A minibinder for a Sulfolobaceae DUF4143 protein

The starting design is an 80-residue minibinder with four helices and a long loop, modelled against a DUF4143 domain-containing protein from Sulfolobaceae.

Target sequence: MISRVAVRAKDKGRVIENLVALKLFRDNQLKGLYYVKGKDFEVDFYDEINSRLLQVTYASDKIEEREIRSLLKAEEMLRAKELIVITYDIEGEEEREGKKIKLIPLYKFLLS

Starting design: MSEKERALKRAKEIIKNNPEYKKAFEEVKKVAEADDGEEREYGLGPPGPSAIKLVDKIKNPLILLVAIPGVMAEDDEDAQ

The binder's fourth helix rests against target Val15, Leu19, Leu106, Tyr107, Leu110 and Leu111, a largely nonpolar surface, while its third helix covers target Leu22, Phe25, Arg26 and Leu30. The long loop runs along target Leu33 through Lys37, and binder Arg40 forms a salt bridge with target Glu17.

All structures and outcomes here are computed, and none has been confirmed by experiment. Each trial makes substitutions in the working design, meaning the best binder so far, and is compared with it. Substitutions carry forward only when they improve on it.

1. Problem: What happens when Ile52, in the third helix, changes to Arg? Solution: The variant ranks better and becomes the working design. Isoleucine rested against target Leu30, whereas arginine only grazes target Phe25 and Leu30. The binder shifts, bringing its Phe25 onto target Val7 and its Val28 onto target Leu19, while its Ala32 leaves target Asn18 and Leu19. The gain may owe more to this repositioning than to the arginine's own contacts.

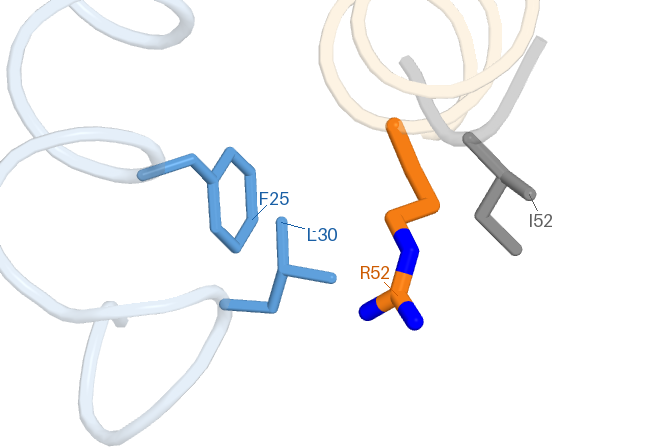
Ile52 to Arg near target Phe25 and Leu30, with the old binder overlaid on the new pose, the old side chain gray, the new one orange and target residues blue. These views use one predicted model apiece and draw its polar contacts as dashes; the text counts only contacts that most of the models share.

2. Problem: How does Asp35 to Leu, in the long loop, fare? Solution: It ranks far lower. Aspartate made only glancing contact with target Arg14, and the leucine variant cannot be placed reliably. Losing a negative charge near that arginine may matter, though so light a contact hardly explains the size of the drop.

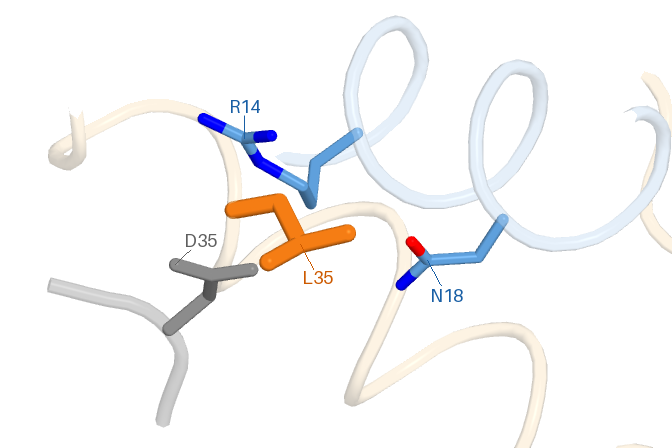
Asp35 to Leu, overlaid on the earlier pose, with target Arg14 and Asn18.

3. Problem: What does Gly45 to Asp do in the same loop? Solution: The predicted effect is strongly negative. Glycine formed a backbone-to-backbone hydrogen bond with target Tyr35, and with aspartate the binder's placement becomes uncertain. A charged side chain may be hard to accommodate where the chains run so close.

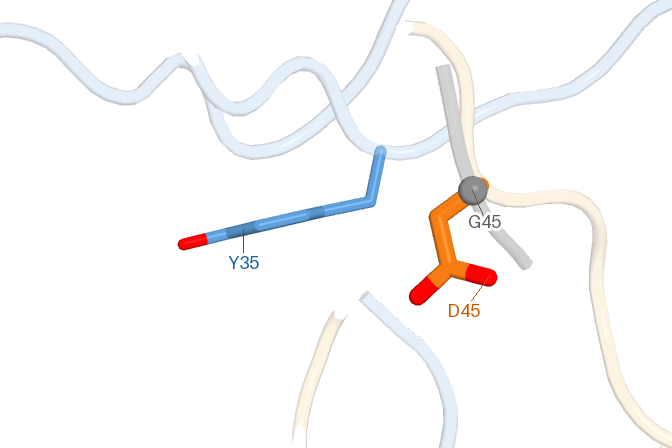
Gly45 to Asp beside target Tyr35.

4. Problem: What follows from changing loop residue Leu44 to Pro? Solution: The variant comes out behind in the prediction. Leucine nestled among target Tyr34, Val36, Tyr46 and Leu78, but proline merely brushes target Tyr34 and Tyr35. The pose shifts and binder Ala32 regains target Asn18 and Leu19, apparently too little to replace the lost nonpolar packing.

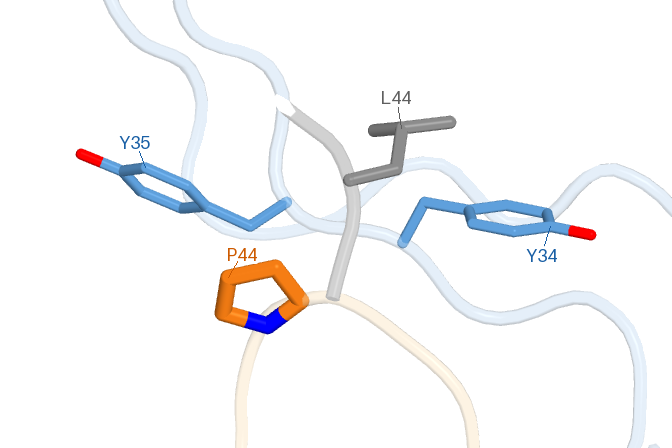
Leu44 to Pro with target Tyr34 and Tyr35, the old binder overlaid on the new pose.

5. Problem: Does Glu26 to Asp, in the second helix, make a difference? Solution: It ranks worse. Both residues only skim target Arg4, so the contacts do not explain the result. One possibility is that aspartate, which generally favors helices less than glutamate does, weakens the binder's own structure.

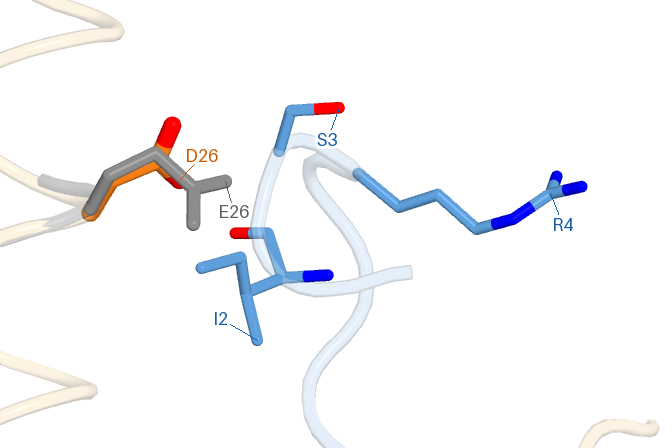
Glu26 to Asp near target Ile2, Ser3 and Arg4.

6. Problem: What is the effect of Ile63 to Val in the fourth helix? Solution: The predicted effect is negative. Isoleucine lightly touched target Leu22 and Arg26, while the shorter valine has no lasting target contact. The backbones of binder Ile58 and Asn60 also lose their hydrogen bonds to target Arg26, suggesting that Ile63 helps position the neighboring stretch of chain.

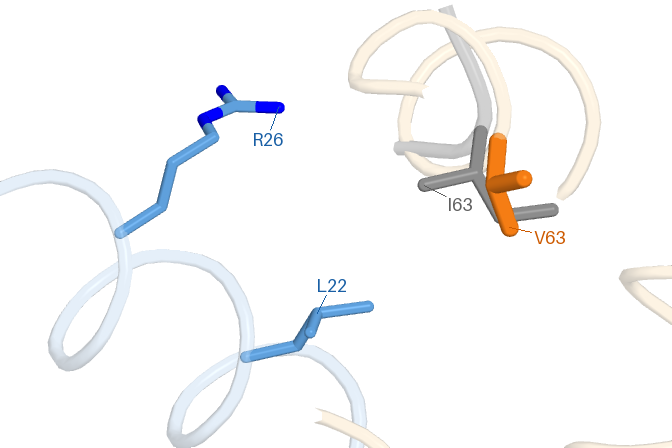
Ile63 to Val with target Leu22 and Arg26.

7. Problem: How does Ala79 to Glu, near the binder's C-terminus, compare? Solution: It ranks about the same and is not kept. Alanine had no regular partner on the target, and glutamate just reaches target Ala6. Binder Lys29 loses a hydrogen bond to the backbone of target Arg4, with little evident net cost.

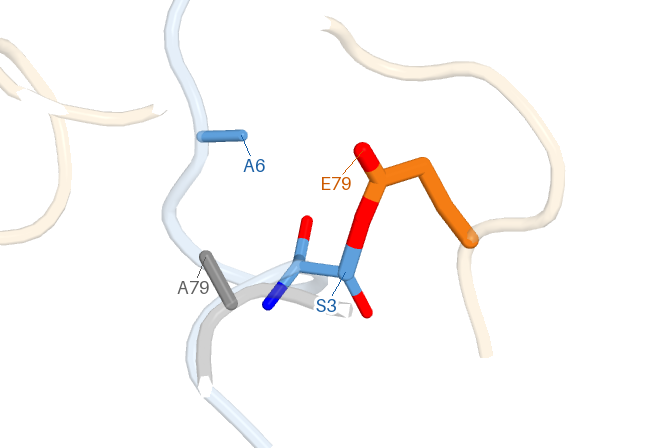
Ala79 to Glu near target Ser3 and Ala6, the old binder overlaid on the new pose.

8. Problem: What if Pro61, at the start of the fourth helix, changes to Glu? Solution: The variant falls far behind in the prediction. Proline was in slight contact with target Arg26, and although glutamate could in principle pair with that arginine, no dependable pose emerges. Proline's rigid backbone may matter here for setting up the helix.

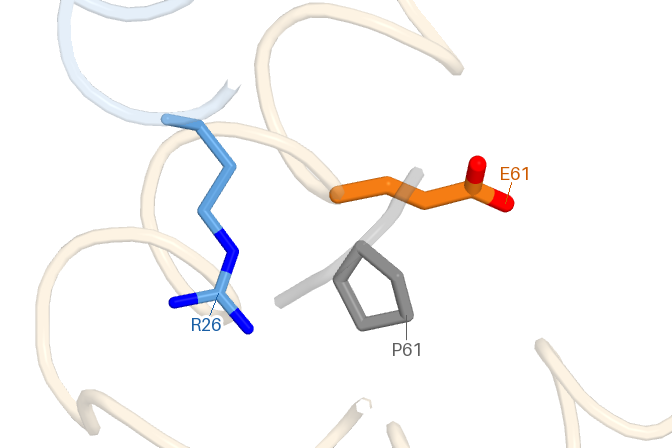
Pro61 to Glu beside target Arg26.

9. Problem: Where does Val71 to Ile, in the fourth helix, rank? Solution: It ranks lower. Valine sat against target Ile16 and Leu106; isoleucine instead meets target Leu19 and hydrogen-bonds through its backbone to target Lys12. Binder Phe25 and Lys29 lose contacts with target Val7, Arg4 and Ala6, so the extra bulk may disturb the fit beyond its own site.

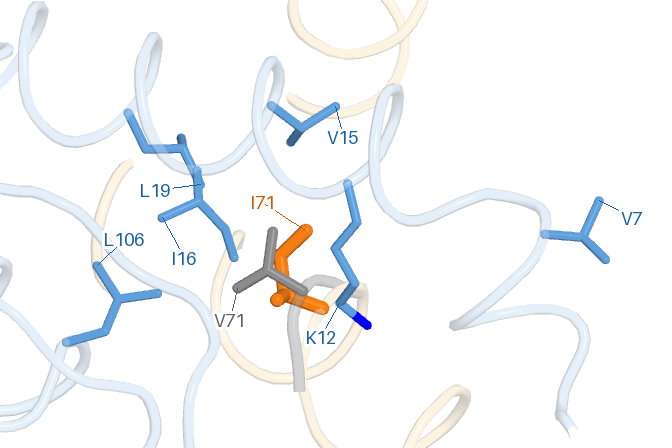
Val71 to Ile among target Val7, Lys12, Val15, Ile16, Leu19 and Leu106.

10. Problem: What comes of pairing Ala51 to Asn in the third helix with Leu64 to Ile in the fourth? Solution: The variant is predicted to bind more weakly. Alanine lay against target Phe25, whereas the polar asparagine finds no stable contact. Leucine engaged target Leu19, Leu22, Lys23 and Leu110, but isoleucine, in a different overall pose, only grazes target Asn18 and Ala21. Lost packing is a likely cause, though neither substitution can be singled out.

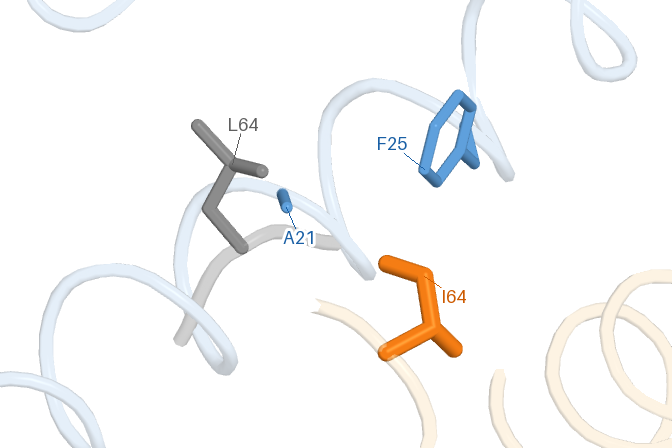
Leu64 to Ile with target Ala21 and Phe25, the old binder overlaid on the new pose.

11. Problem: How do Leu44 to Pro and Gly45 to Met fare together in the loop? Solution: The prediction is about level, and the working design stays. Of leucine's partners, proline keeps only target Tyr34. Methionine trades glycine's backbone hydrogen bond with target Tyr35 for one with target Leu33, and spreads over target Phe25, Leu33, Tyr34, Tyr35 and Phe45 as the pose shifts. Since the proline alone ranked lower, methionine's packing seems to compensate.

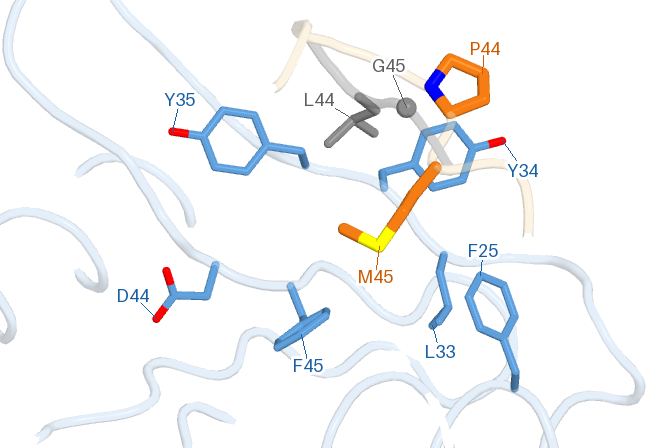
Leu44 to Pro and Gly45 to Met with target Phe25, Leu33, Tyr34, Tyr35, Asp44 and Phe45, the old binder overlaid on the new pose.

12. Problem: What about Pro47 to Met in the loop, together with Met72 to Phe in the fourth helix? Solution: The pair ranks much worse. Proline fitted against target Phe25, Leu33, Tyr34 and Phe45, and the original methionine against target Tyr88; the variant has no trustworthy placement. A looser loop or an ill-fitting aromatic ring could be responsible, and this trial cannot separate them.

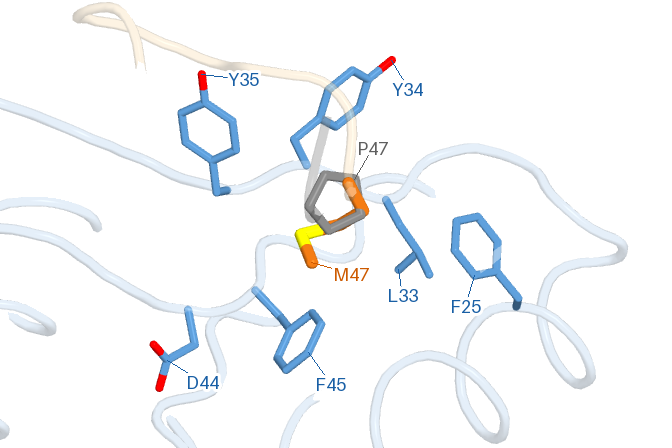
Pro47 to Met with target Phe25, Leu33, Tyr34, Tyr35, Asp44 and Phe45.

13. Problem: What does Arg40 to Glu do in the loop? Solution: The predicted effect is large and negative. In the working design arginine lies against target Tyr35, while the glutamate variant cannot be positioned with confidence. Arginine paired with target Glu17 in the starting design, so the reversed charge may be repelled there.

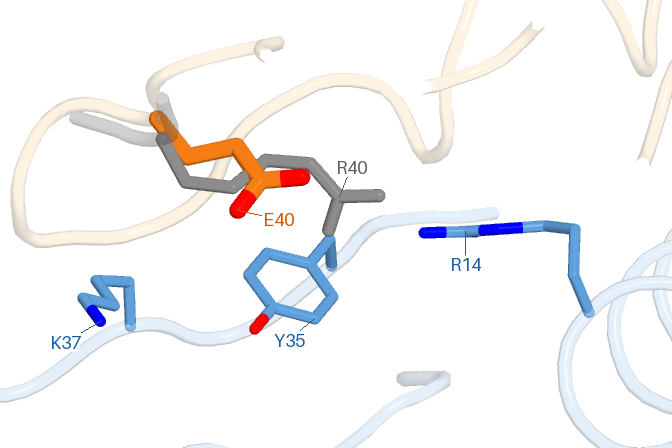
Arg40 to Glu near target Arg14, Tyr35 and Lys37.

14. Problem: What results from Asp56 to Lys in the third helix plus Asp76 to Glu in the fourth? Solution: The variant comes out far ahead in the prediction, and both substitutions carry forward. Neither position holds a consistent target contact before or after. Elsewhere, binder Arg40 gains a salt bridge with target Glu42 and the backbone of binder Glu41 bonds to target Tyr35, while binder Pro47 and Ala51 lose some packing. The benefit looks indirect, perhaps through steadier helices or a less negative binder, and cannot be assigned to either substitution.

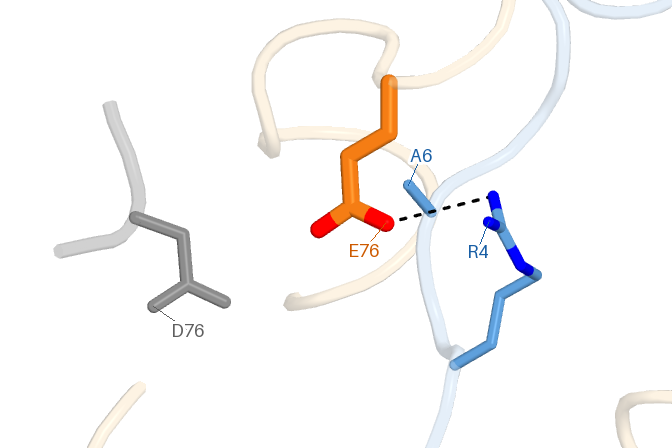
Asp76 to Glu with target Arg4 and Ala6, the old binder overlaid on the new pose.

15. Problem: How does Asp75 to Met, in the fourth helix, compare? Solution: This variant is predicted to bind more tightly and becomes the working design. Aspartate scarcely reached target Arg8, whereas methionine settles against target Val15, plausibly a good match of nonpolar side chains. The pose shifts too: binder Ala7 meets target Leu111 and binder Val31 meets target Asn18 and Leu22, while binder Glu3 loses its salt bridge with target Lys108.

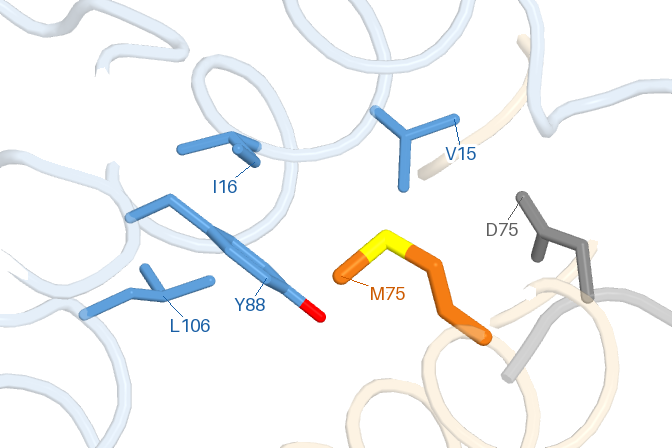
Asp75 to Met with target Val15, Ile16, Tyr88 and Leu106, the old binder overlaid on the new pose.

16. Problem: What happens with Pro46 to Ile in the loop and Ile68 to Arg in the fourth helix? Solution: Together they rank far lower. Position 46 touches the target only lightly either way. Binder Ile68 pressed against target Leu19, Leu22 and Leu110, while arginine lies on target Leu106 and Leu110 in a shifted pose that also parts binder Leu44 from target Leu78. A charge among leucines is a plausible cause, but the loop substitution may contribute.

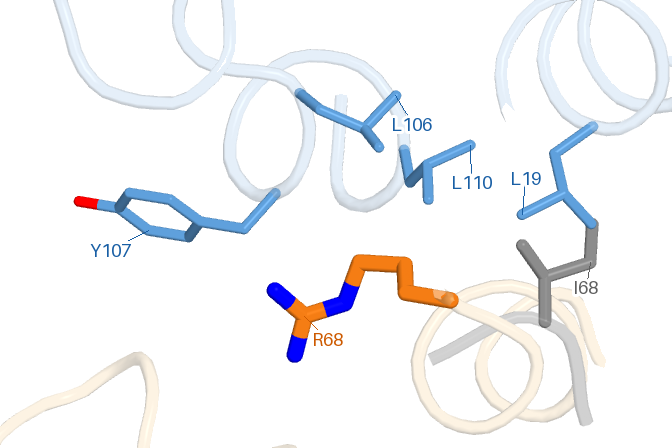
Ile68 to Arg with target Leu19, Leu106, Tyr107 and Leu110, the old binder overlaid on the new pose.

17. Problem: What is the effect of Asp78 to Glu in the fourth helix? Solution: The ranking is essentially unchanged, so aspartate stays. Neither side chain keeps in contact with the target, and a swap that preserves charge near the chain's end probably alters little.

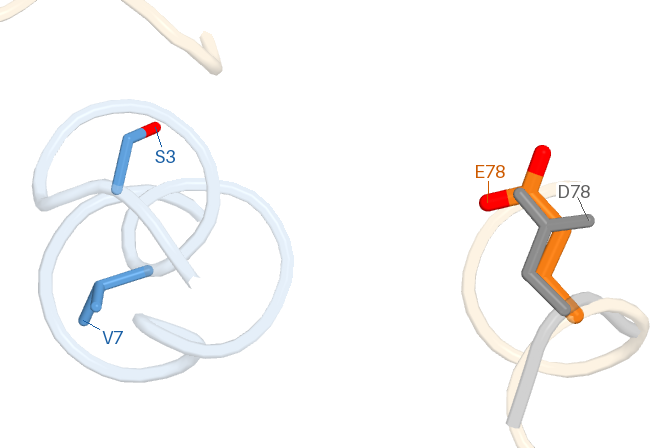
Asp78 to Glu with target Ser3 and Val7.

18. Problem: How does Arg40 to Asp fare in the loop? Solution: It ranks worse. In the working design arginine forms a salt bridge with target Glu17 and leans on target Tyr35. Aspartate loses the bridge and only brushes target Tyr35 and Lys37. Together with the glutamate result, this suggests that the site prefers a long, positive side chain to an acidic one.

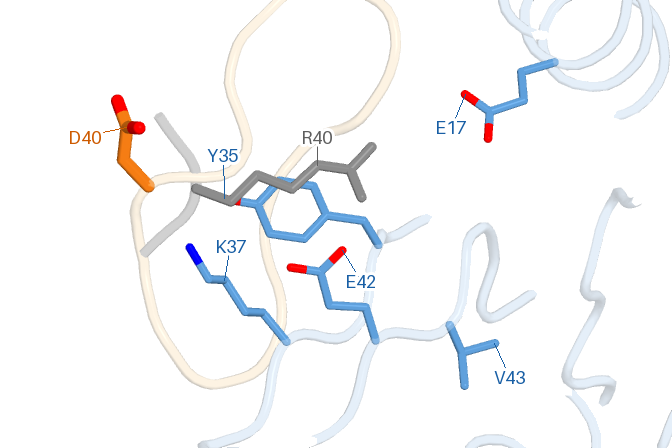
Arg40 to Asp with target Glu17, Tyr35, Lys37, Glu42 and Val43.

The best design overall is that of trial 15, which ranks far better than the start and has a confidently predicted interface. It carries Ile52 to Arg, Asp56 to Lys, Asp75 to Met and Asp76 to Glu.

Final design: MSEKERALKRAKEIIKNNPEYKKAFEEVKKVAEADDGEEREYGLGPPGPSARKLVKKIKNPLILLVAIPGVMAEMEEDAQ

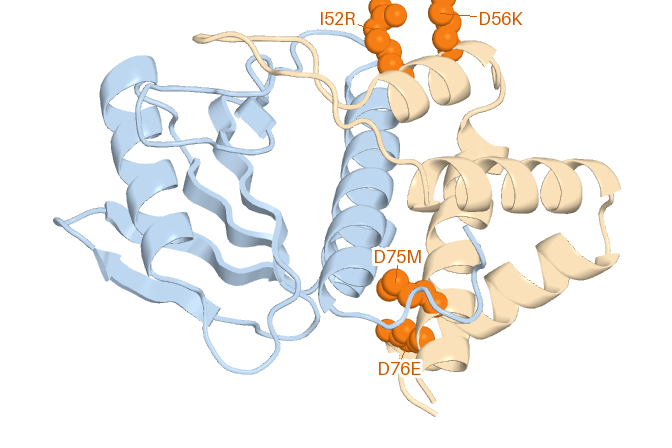
The whole final complex, with the target pale blue, the binder pale orange and the side chains that differ from the start as orange spheres.

The predictions favor a binder that covers this target's helices with nonpolar side chains. Binder Ala51, Leu54 and Val55 gather around target Leu22 and Phe25, while binder Ile68, Val71, Met72 and Met75 cover target Val15, Leu19, Leu106 and Leu110. Fit appears to count as much as hydrophobicity, since isoleucine ranks above valine at binder position 63 and the reverse holds at 71. Longer charged residues are favored at binder positions 52, 56 and 76, the latter two tested only together. In the final model, binder Arg52 rests on target Phe25, binder Lys56 rests on target Leu30, and binder Glu76 hydrogen-bonds to target Tyr88.

In the binder's loop, the predictions favor a positive Arg40 near target Glu17, nonpolar Leu44 and Pro47 around target Tyr34, and backbone hydrogen bonds from Gly43 and Gly45 to target Lys37 and Tyr35. Methionine is tolerated at binder position 45 alongside proline at 44, without a net gain. The predictions disfavor acidic residues at binder positions 40, 45 and 61, leucine at 35 and aspartate at 26. Less certainly, because the evidence comes from paired substitutions, they also argue against a charge at binder position 68 or giving up the packing at 47, 51 and 64.